Fitting an antibody to the surface of GlpE

A surface that mixes oily side chains with amides, hydroxyls and charges poses a chemical problem: a binder must cover the nonpolar parts while making up for any water it strips from the polar ones. Here that surface is a patch of helices and loops on GlpE, a bacterial thiosulfate sulfurtransferase, and the binder is an antibody Fv. Every structure and change in binding described here is predicted, not measured.

Target sequence: MSTFKHLSVDQAQQLLQDDNCQIVDIRDQQSYSLNHIEGATHLHNENVAGFVDAADKNAPLIVYCYHGNSSQGAAQYFANQGFAEVYSMDGGFEQWRQLYPSVSDN

Starting design: VH: QVQLVESGGGVVQPGRSLRLSCASSGFTYNDVPMHWVRQPPGKGLEWVAFIRSDGSKKYYSDSVKGRFTISRDNSKNTVYLQMNSLRAEDTALYYCARPEEDDLESTLMIYWGQGTLVTVSS VL: EIVLTQSPSSLSASVQDRVTITCRASQVIDIFLAWFQQKPGKAPKLLIYAGIILQSGVPSRFRGSGSGTDFTLTISSLQPEDFATYYCQQYNSFPLTFGGGTKVDIK

Co-folded model of the target and the binder:
């Protein structure tokens, strides 16, 4: 069974320089709208199946939440769905926003 | 220091009602999904009810559906369990529980209170 | 409703023994299984989620394995503080359900 890997915030920033890298935010809608990593797709119960169906499963996938804990469960789920290279970002968005820029939908 | 505190338990006769409360304090985020879980004395755990952070969805075990109602007041960081038509088999220690944050994995029961005892006997 | 069957219902073991507890689901639940530890008079404590992921602060002697319907909790070297009751719990679908529990006693 495939498993996910851990990724630091600094490693995530470097990996995102690859245009092929996918990134998903699993936080609630209000938190995503307020501030999120540029290029991140917001995932929730209603669109996660569609994301899995449409995604390039050979491209790297970064999963993040608030602090890097719950994103591990989501990352393992994607690994079981056939994603070849899945990461959970340690420290989550709360650590990212201390070090790197972010964007708002508002 | 994070804390969940259940209250409102007591001794009641069958057919009566009780309202349990679960108050949250010390958490960075209080608007998260919440669970009620019960444990009859000397027995195993039984999940009872769930409410989403905004109250938009509620789920119940079959044993309480139609008799119990979960609700929340986010301005008070409090979740409630209204228990109507109580039966002897509802006798249990009632816990509330919550995840770390509100996200895709928000059904995990990470933080628990100490529980409040409900005894239903004639 | 998804029924979780734990076995054994109880066991006796010595400090440093390897302990194995199983949980079988009545239908496929993918990876969505959690393990809890409960000591007398205390609330349950989450040990493992997604079948295999160790919750923060949980000692590495605890290991989860399995997916689908058959799951295992292993304690590689039992310590005095591990004498407790262990529950599996599925969160694949509502209603959420717990296994019947496994009591681990000192021999």
């Amino acid at each position: 069974m495939s498993t996910f890997k851990h990724l630091s915030v600094d490693q995530a920033q470097q990996l995102l320089q690859d245009d092929n890298c996918q990134i998903v935010d699993i936080r609630d809608q209000q938190s995503y709208s307020l501030n999120h990593i540029e290029g991140a797709t917001h995932l929730h119960n209603e669109n996660v199946a569609g994301f899995v169906d449409a995604a390039d499963k050979n491209a790297p996938l970064i999963v993040y939440c608030y602090h890097g804990n719950s994103s591990q469960g989501a990352a393992q789920y994607f690994a079981n769905q056939g994603f070849a290279e899945v990461y959970s970002m340690d420290g989550g968005f709360e650590q990212w926003r201390q070090l790197y820029p972010s964007v708002s939908d508002n | 220091q994070v804390q969940l505190v259940e209250s409102g338990g007591g001794v009641v006769q069958p057919g009566r009602s009780l309202r349990l409360s679960c108050a949250s304090s010390g958490f960075t985020y209080n608007d998260v999904p919440m669970h009620w879980v019960r444990q009859p004395p000397g027995k195993g755990l039984e999940w009872v009810a769930f409410i989403r952070s905004d109250g938009s969805k509620k789920y119940y075990s079959d044993s309480v559906k139609g008799r119990f109602t979960i609700s929340r007041d986010n301005s008070k960081n409090t979740v409630y369990l209204q228990m109507n038509s109580l039966r002897a088999e509802d006798t249990a220690l009632y816990y509330c529980a919550r995840p770390e944050e509100d996200d895709l994995e928000s059904t995990l029961m990470i933080y628990w209170g100490q529980g409040t005892l409900v005894t239903v006997s004639s | 409703e998804i029924v979780l069957t734990q076995s054994p219902s109880s066991l006796s073991a010595s400090v440093q023994d390897r302990v194995t507890i199983t949980c079988r689901a009545s239908q496929v639940i993918d990876i969505f299984l959690a393990w809890f530890q409960q000591k007398p008079g205390k609330a349950p404590k989450l040990l493992i989620y997604a079948g295999i992921i160790l919750q923060s602060g949980v000692p590495s002697r605890f290991r989860g394995s399995g997916s689908g319907t058959d799951f295992t909790l292993t304690i590689s070297s039992l310590q005095p503080e591990d004498f407790a009751t262990y529950y599996c719990q599925q969160y694949n679908s509502f209603p959420l359900t717990f296994g019947g529990g496994t009591k681990v006693d000192i021999k």

Numbering runs sequentially along each chain. Antibody residues are marked heavy-chain or light-chain, and all other numbered residues are the target's. At the start, the third heavy-chain binding loop lies against Ile26, Tyr66 and Ser70, while the light chain meets the helix carrying Gln72, Gln76 and Tyr77. Each candidate is made from, and compared with, the best so far, called the working design.

Problem: What follows from changing heavy-chain aspartate 103 to glycine and light-chain isoleucine 52 to valine?

Solution: Predicted affinity is about the same, and the working design stays. Glycine gives up a hydrogen bond to Ser70, and valine only grazes Gln76. Heavy-chain Asp102 also loses its backbone bonds to Asp28 and Tyr66. Heavy-chain Glu101 switches its hydrogen bond from His67 to Ser70, which may partly compensate.

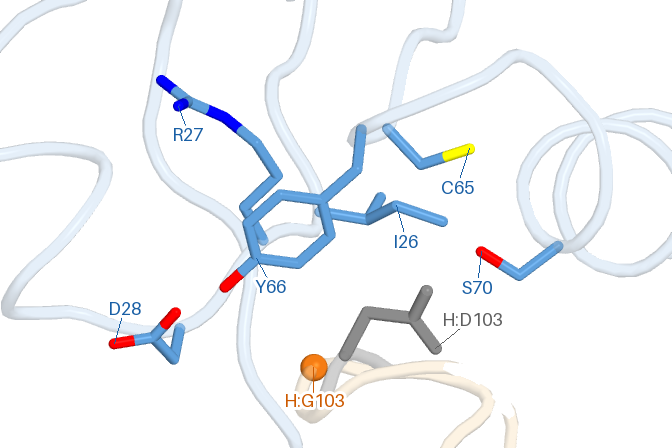
Heavy-chain aspartate 103 to glycine near target Ile26 and Ser70, with the old side chain gray, the new orange and target residues blue. In every panel, a dashed line is a polar contact in that particular model; the text counts only contacts that most of the models share.

Problem: What happens with light-chain isoleucine 31 to valine and isoleucine 53 to valine?

Solution: Predicted affinity rises sharply, and this becomes the working design. Light-chain Val31 keeps Tyr77 and trades Gln76 for Asn80, while light-chain Val53 still meets Phe4 and Gln72. Light-chain Tyr49 now rests on Gly73, and light-chain Ala50 on Gly73 and Gln76. Trimming a carbon from each side chain may let the light chain settle against the helix, though neither edit is tested alone.

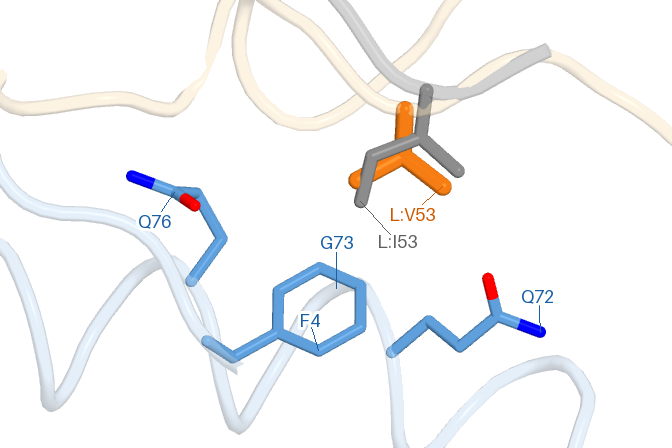
Light-chain isoleucine 53 to valine beside target Phe4 and Gln72.

Problem: How does a candidate fare with heavy-chain tyrosine 29 to phenylalanine and light-chain aspartate 30 to asparagine?

Solution: It is a large predicted loss, and both edits are dropped. The model cannot place this candidate reliably. In the working design, heavy-chain Tyr29 lies against Tyr66, and light-chain Asp30 touches Tyr77 and hydrogen-bonds to Asn80 and Gln81. The missing hydroxyl, the missing charge or both could matter.

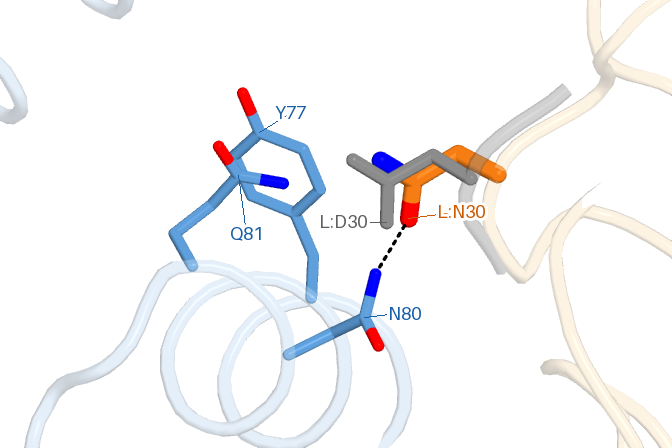
Light-chain aspartate 30 to asparagine near target Tyr77, Asn80 and Gln81.

Problem: What comes of heavy-chain tyrosine 29 to glycine with light-chain isoleucine 52 to tryptophan?

Solution: The candidate is far less likely to bind, by the model, and is set aside. Tryptophan keeps Met1 and Gln76 and adds Thr3, but glycine has no ring to lay against Tyr66. That loss may outweigh the new contact, or the tryptophan's bulk may carry its own cost.

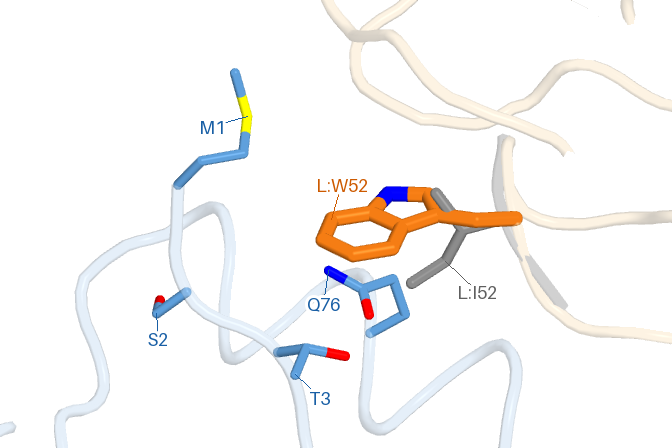
Light-chain isoleucine 52 to tryptophan near target Met1, Thr3 and Gln76.

Problem: What is the effect of heavy-chain aspartate 103 to asparagine, with light-chain aspartate 30 to leucine and phenylalanine 32 to leucine?

Solution: Predicted affinity falls steeply, so nothing is kept. No dependable complex emerges. The old residues supply hydrogen bonds to Ser70, Asn80 and Gln81 and a ring against Tyr77. Leucine side chains offer neither hydrogen bonds nor a ring, a plausible source of the loss.

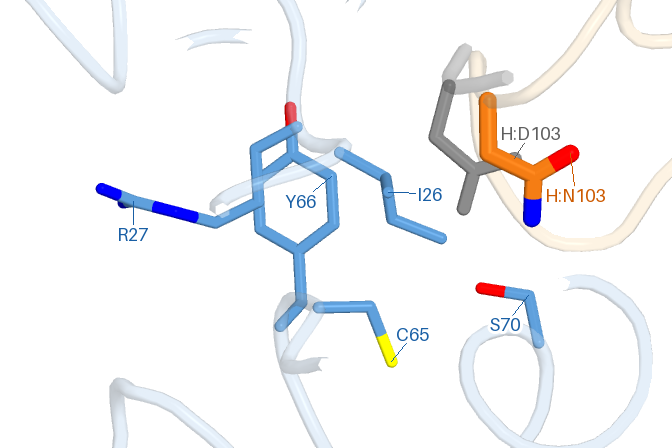
Heavy-chain aspartate 103 to asparagine, laid onto the working design's pose near target Ile26 and Ser70.

Problem: What happens with light-chain aspartate 30 to asparagine and phenylalanine 32 to tyrosine?

Solution: The result is a predicted loss, and the working design stands. Tyrosine preserves the contact with Tyr77, but asparagine only brushes Asn80 and Gln81, where aspartate makes hydrogen bonds. Those target amides may prefer a carboxylate, the stronger acceptor.

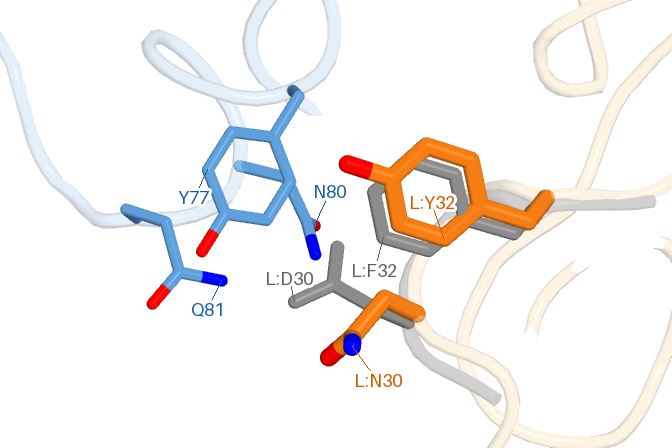
Light-chain aspartate 30 to asparagine and phenylalanine 32 to tyrosine beside target Tyr77, Asn80 and Gln81.

Problem: What follows from light-chain aspartate 30 to lysine and valine 31 to leucine?

Solution: A large predicted loss rules this candidate out. Its placement is too uncertain to show new contacts. Lysine reverses the charge facing Asn80 and Gln81, and leucine adds bulk beside Tyr77, so either might disturb the fit.

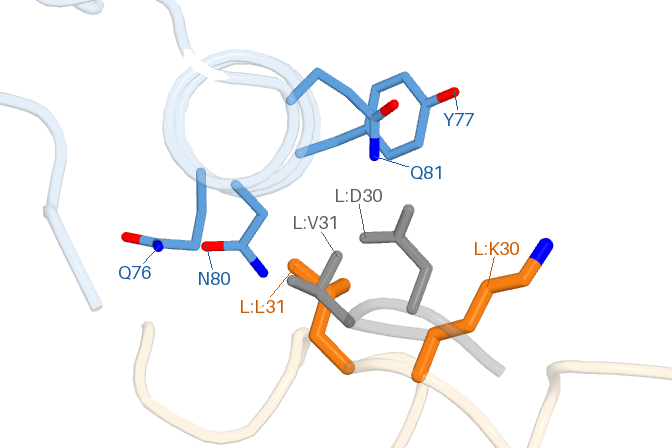
Light-chain aspartate 30 to lysine and valine 31 to leucine near target Tyr77, Asn80 and Gln81.

Problem: How does heavy-chain leucine 104 to tyrosine fare with light-chain valine 53 to isoleucine?

Solution: Predicted affinity falls sharply, and neither edit stays. Tyrosine keeps the backbone hydrogen bond to Ile26 but leaves His44 and reaches Val48 and Ala74. Isoleucine retains Phe4 and Gln72, yet light-chain Ala50 loses Gly73 and Gln76. One or both larger side chains may prop the antibody off the helix.

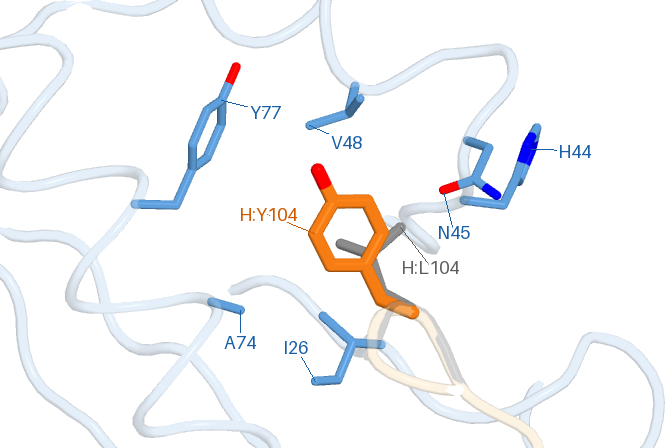
Heavy-chain leucine 104 to tyrosine among target Ile26, His44, Val48 and Ala74.

Problem: What comes of heavy-chain glutamate 100 to aspartate and light-chain valine 53 to leucine?

Solution: The model finds binding far less likely, so the working design remains. The glutamate has no stable contact, and the aspartate merely skims Asn69. Leucine still meets Phe4 and Gln72, but light-chain Tyr49 loses its bond to the Asn69 backbone, and both it and light-chain Ala50 leave Gly73. This again suggests that light-chain position 53 has little room to spare.

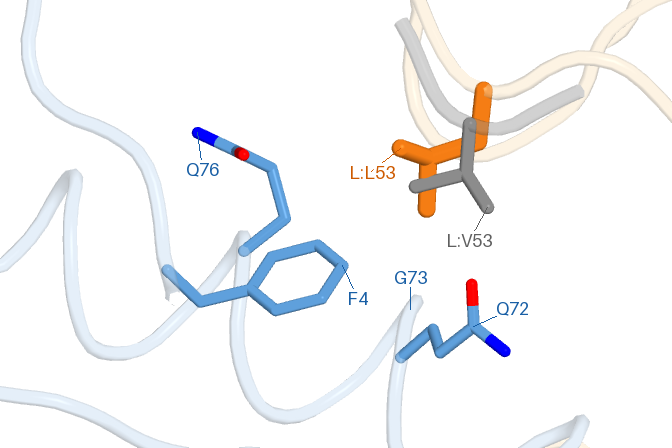
Light-chain valine 53 to leucine near target Phe4, Gln72 and Gly73.

Problem: What is the effect of heavy-chain tyrosine 29 to phenylalanine, leucine 104 to valine and glutamate 105 to isoleucine?

Solution: They bring a large predicted loss and are discarded. The model settles on no trustworthy arrangement. Valine may be too short to span Ile26, His44 and Asn45 as leucine does, but the residues facing Tyr66, Ser70 and Gly73 change too.

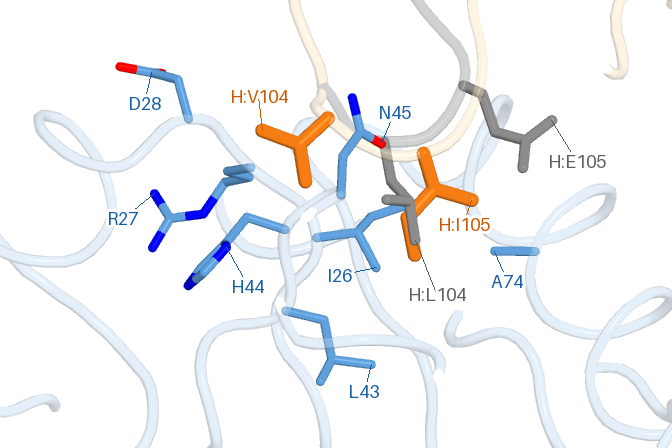
Heavy-chain leucine 104 to valine and glutamate 105 to isoleucine near target Ile26, His44, Asn45 and Ala74.

Problem: What happens with heavy-chain asparagine 30 to aspartate and light-chain tyrosine 49 to phenylalanine?

Solution: Predicted affinity rises, and both edits join the working design. Heavy-chain position 30 has no lasting target contact either way. The phenylalanine, a framework residue, gives up the hydrogen bond to the Asn69 backbone but lies against Asn69 and Gly73. Heavy-chain Asp102 gains packing against Asp28, while light-chain Ala50 loses Gln76. The hydroxyl's bond may not repay the cost of shedding water, though the added charge could also contribute.

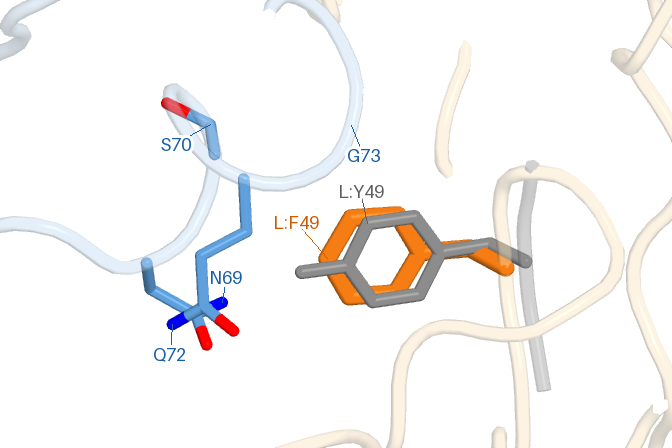
Light-chain tyrosine 49 to phenylalanine beside target Asn69 and Gly73.

Problem: What follows from light-chain alanine 50 to threonine and glutamine 55 to lysine?

Solution: Predicted affinity falls, and the edits are left behind. Threonine touches Gln76 as well as Gly73, but lysine loses glutamine's hydrogen bond to Asn69. The salt bridge from heavy-chain Arg52 to Glu46 also disappears. Such losses seem to outweigh the gains, which include a bond from heavy-chain Glu101 to His67.

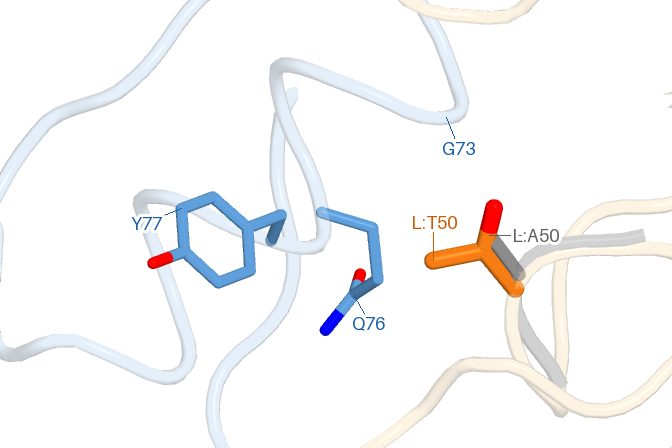
Light-chain alanine 50 to threonine near target Gly73, Gln76 and Tyr77.

Problem: How does a candidate fare with heavy-chain aspartate 102 to glutamate, leucine 104 to isoleucine and glutamate 105 to aspartate?

Solution: It is much less likely to bind, by the model, and is dropped. The new glutamate keeps the Asp28 contacts. Isoleucine exchanges His44 and Asn45 for Val48, and the shorter aspartate hardly reaches Ser70 and Gly73. Each edit preserves chemical class, so length and branching probably matter here.

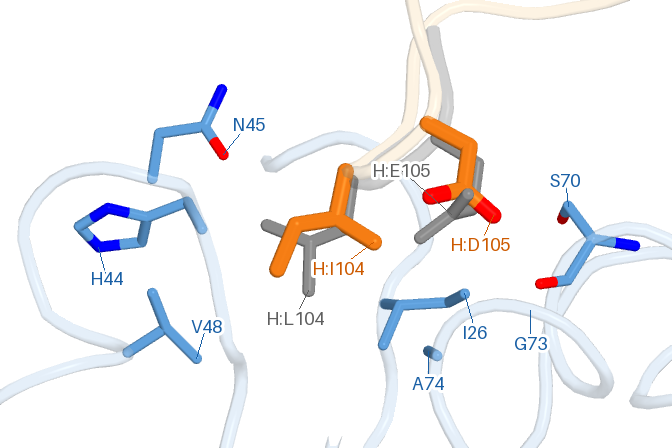
Heavy-chain leucine 104 to isoleucine and glutamate 105 to aspartate near target Ile26, Val48, Ser70 and Gly73.

Problem: What comes of heavy-chain aspartate 103 to histidine, with light-chain phenylalanine 49 to threonine and alanine 50 to leucine?

Solution: The predicted loss is large, leaving the working design unchanged. Without a credible modelled complex, the cause is uncertain. Histidine may not fit where aspartate meets Ile26, Arg27 and Ser70, threonine removes a ring from beside Gly73, and leucine may crowd the same spot.

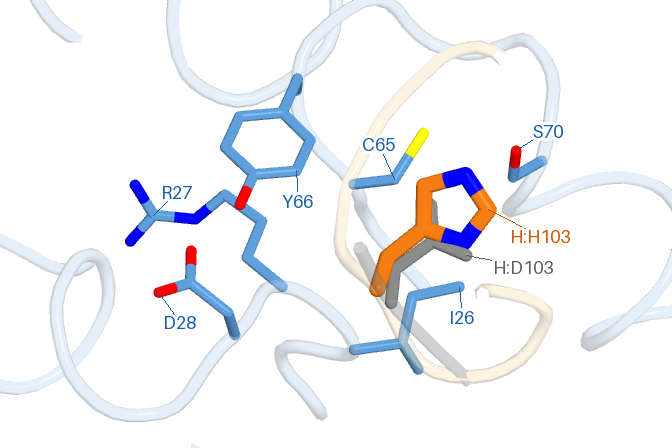
Heavy-chain aspartate 103 to histidine among target Ile26, Arg27 and Ser70.

Problem: What is the effect of heavy-chain glutamate 101 to serine, glutamate 105 to phenylalanine and isoleucine 110 to leucine?

Solution: They give a predicted gain, and all three are carried forward. Serine keeps the Tyr66 contact, and heavy-chain position 110 still has no firm target partner. Where glutamate lies on Ser70 and Gly73, phenylalanine reaches Val48, Ala74 and Tyr77. Heavy-chain Asp103 adds packing against Tyr66 and Ser70, and heavy-chain Leu104 against Val48. Covering a nonpolar patch with a ring is a likely explanation, although that edit is not isolated.

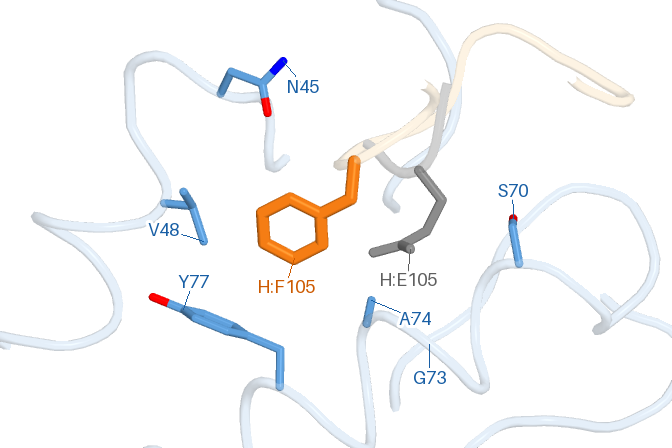
Heavy-chain glutamate 105 to phenylalanine near target Val48, Ala74 and Tyr77.

Problem: What happens with heavy-chain leucine 104 to isoleucine and light-chain phenylalanine 49 to tyrosine?

Solution: Predicted affinity falls steeply, and neither edit is kept. Tyrosine restores the bond to the Asn69 backbone. Isoleucine gains Leu43 but loses Asn45 and the backbone bond to Ile26. Heavy-chain Arg52 loses its salt bridge, and heavy-chain Asp103 its packing against Tyr66 and Ser70. Branching next to the backbone may unsettle the loop, though the tyrosine could share responsibility.

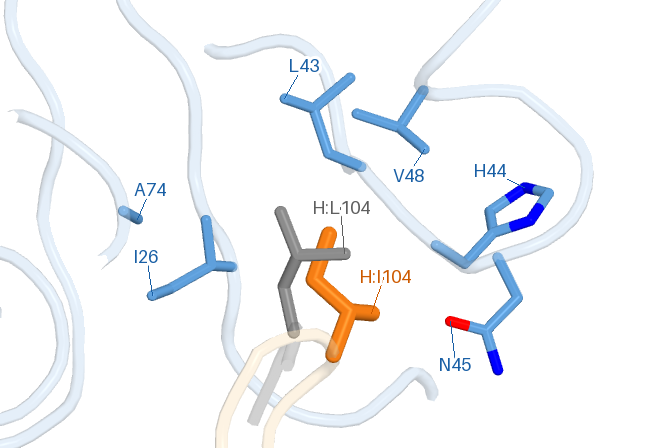
Heavy-chain leucine 104 to isoleucine among target Ile26, Leu43, His44 and Asn45.

Problem: What follows from heavy-chain tyrosine 29 to histidine, with light-chain valine 31 to isoleucine and alanine 50 to serine?

Solution: The candidate is less likely to bind, by the model, and is not adopted. Histidine stays against Tyr66 but lacks the hydrogen bond that tyrosine now makes to His67. The light-chain residues keep their partners, so the lost bond is the visible suspect, although added bulk or polarity may count too.

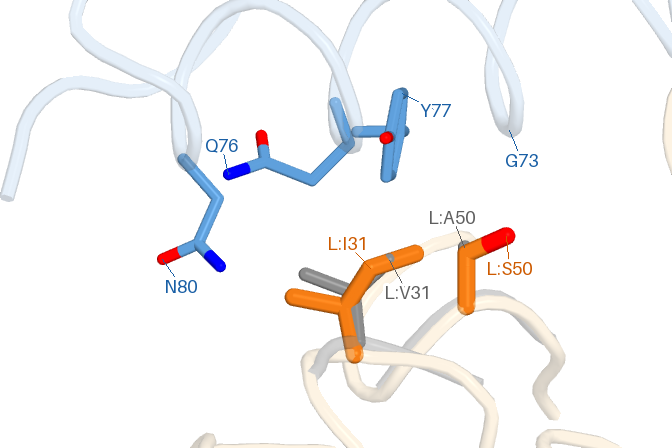
Light-chain valine 31 to isoleucine and alanine 50 to serine near target Gly73, Tyr77 and Asn80.

The best design overall combines light-chain Val31, Phe49 and Val53 with heavy-chain Asp30, Ser101, Phe105 and Leu110. It is a large predicted gain over the start, and its interface is modelled with confidence.

Final design: VH: QVQLVESGGGVVQPGRSLRLSCASSGFTYDDVPMHWVRQPPGKGLEWVAFIRSDGSKKYYSDSVKGRFTISRDNSKNTVYLQMNSLRAEDTALYYCARPESDDLFSTLMLYWGQGTLVTVSS VL: EIVLTQSPSSLSASVQDRVTITCRASQVIDVFLAWFQQKPGKAPKLLIFAGIVLQSGVPSRFRGSGSGTDFTLTISSLQPEDFATYYCQQYNSFPLTFGGGTKVDIK

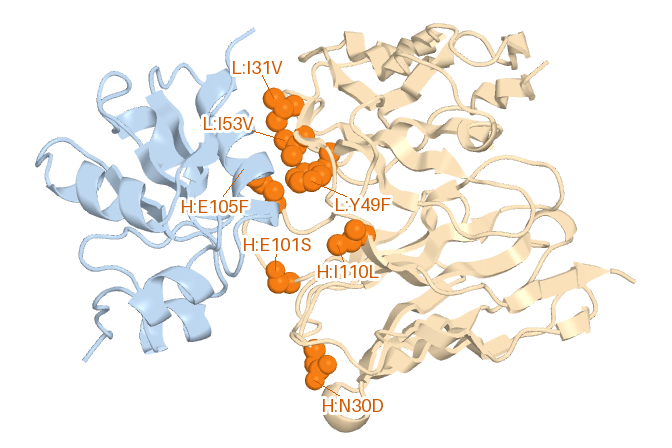
The whole final complex, with the target pale blue, the binder pale orange and side chains that differ from the start as orange spheres.

The predictions favor an interface centred on three consecutive heavy-chain residues: an aspartate at 103 to hydrogen-bond with target Ser70, a leucine at 104 to pair backbones with Ile26 and lie against His44, Asn45 and Val48, and a phenylalanine at 105 to cover Val48, Ala74 and Tyr77. Heavy-chain Tyr29 supports them at Tyr66 and His67, as does heavy-chain Arg52 at Glu46.

On the light chain, they favor compact side chains, with valine at 31 and 53 and alanine at 50, alongside phenylalanines at 32 and 49 facing target Tyr77 and Gly73, and a carboxylate at 30 for Asn80 and Gln81. They weigh against extra bulk along that helix and against replacing heavy-chain Tyr29, heavy-chain Leu104 or light-chain Asp30, even with close relatives. Because every candidate carries several edits, each single-position preference remains an inference.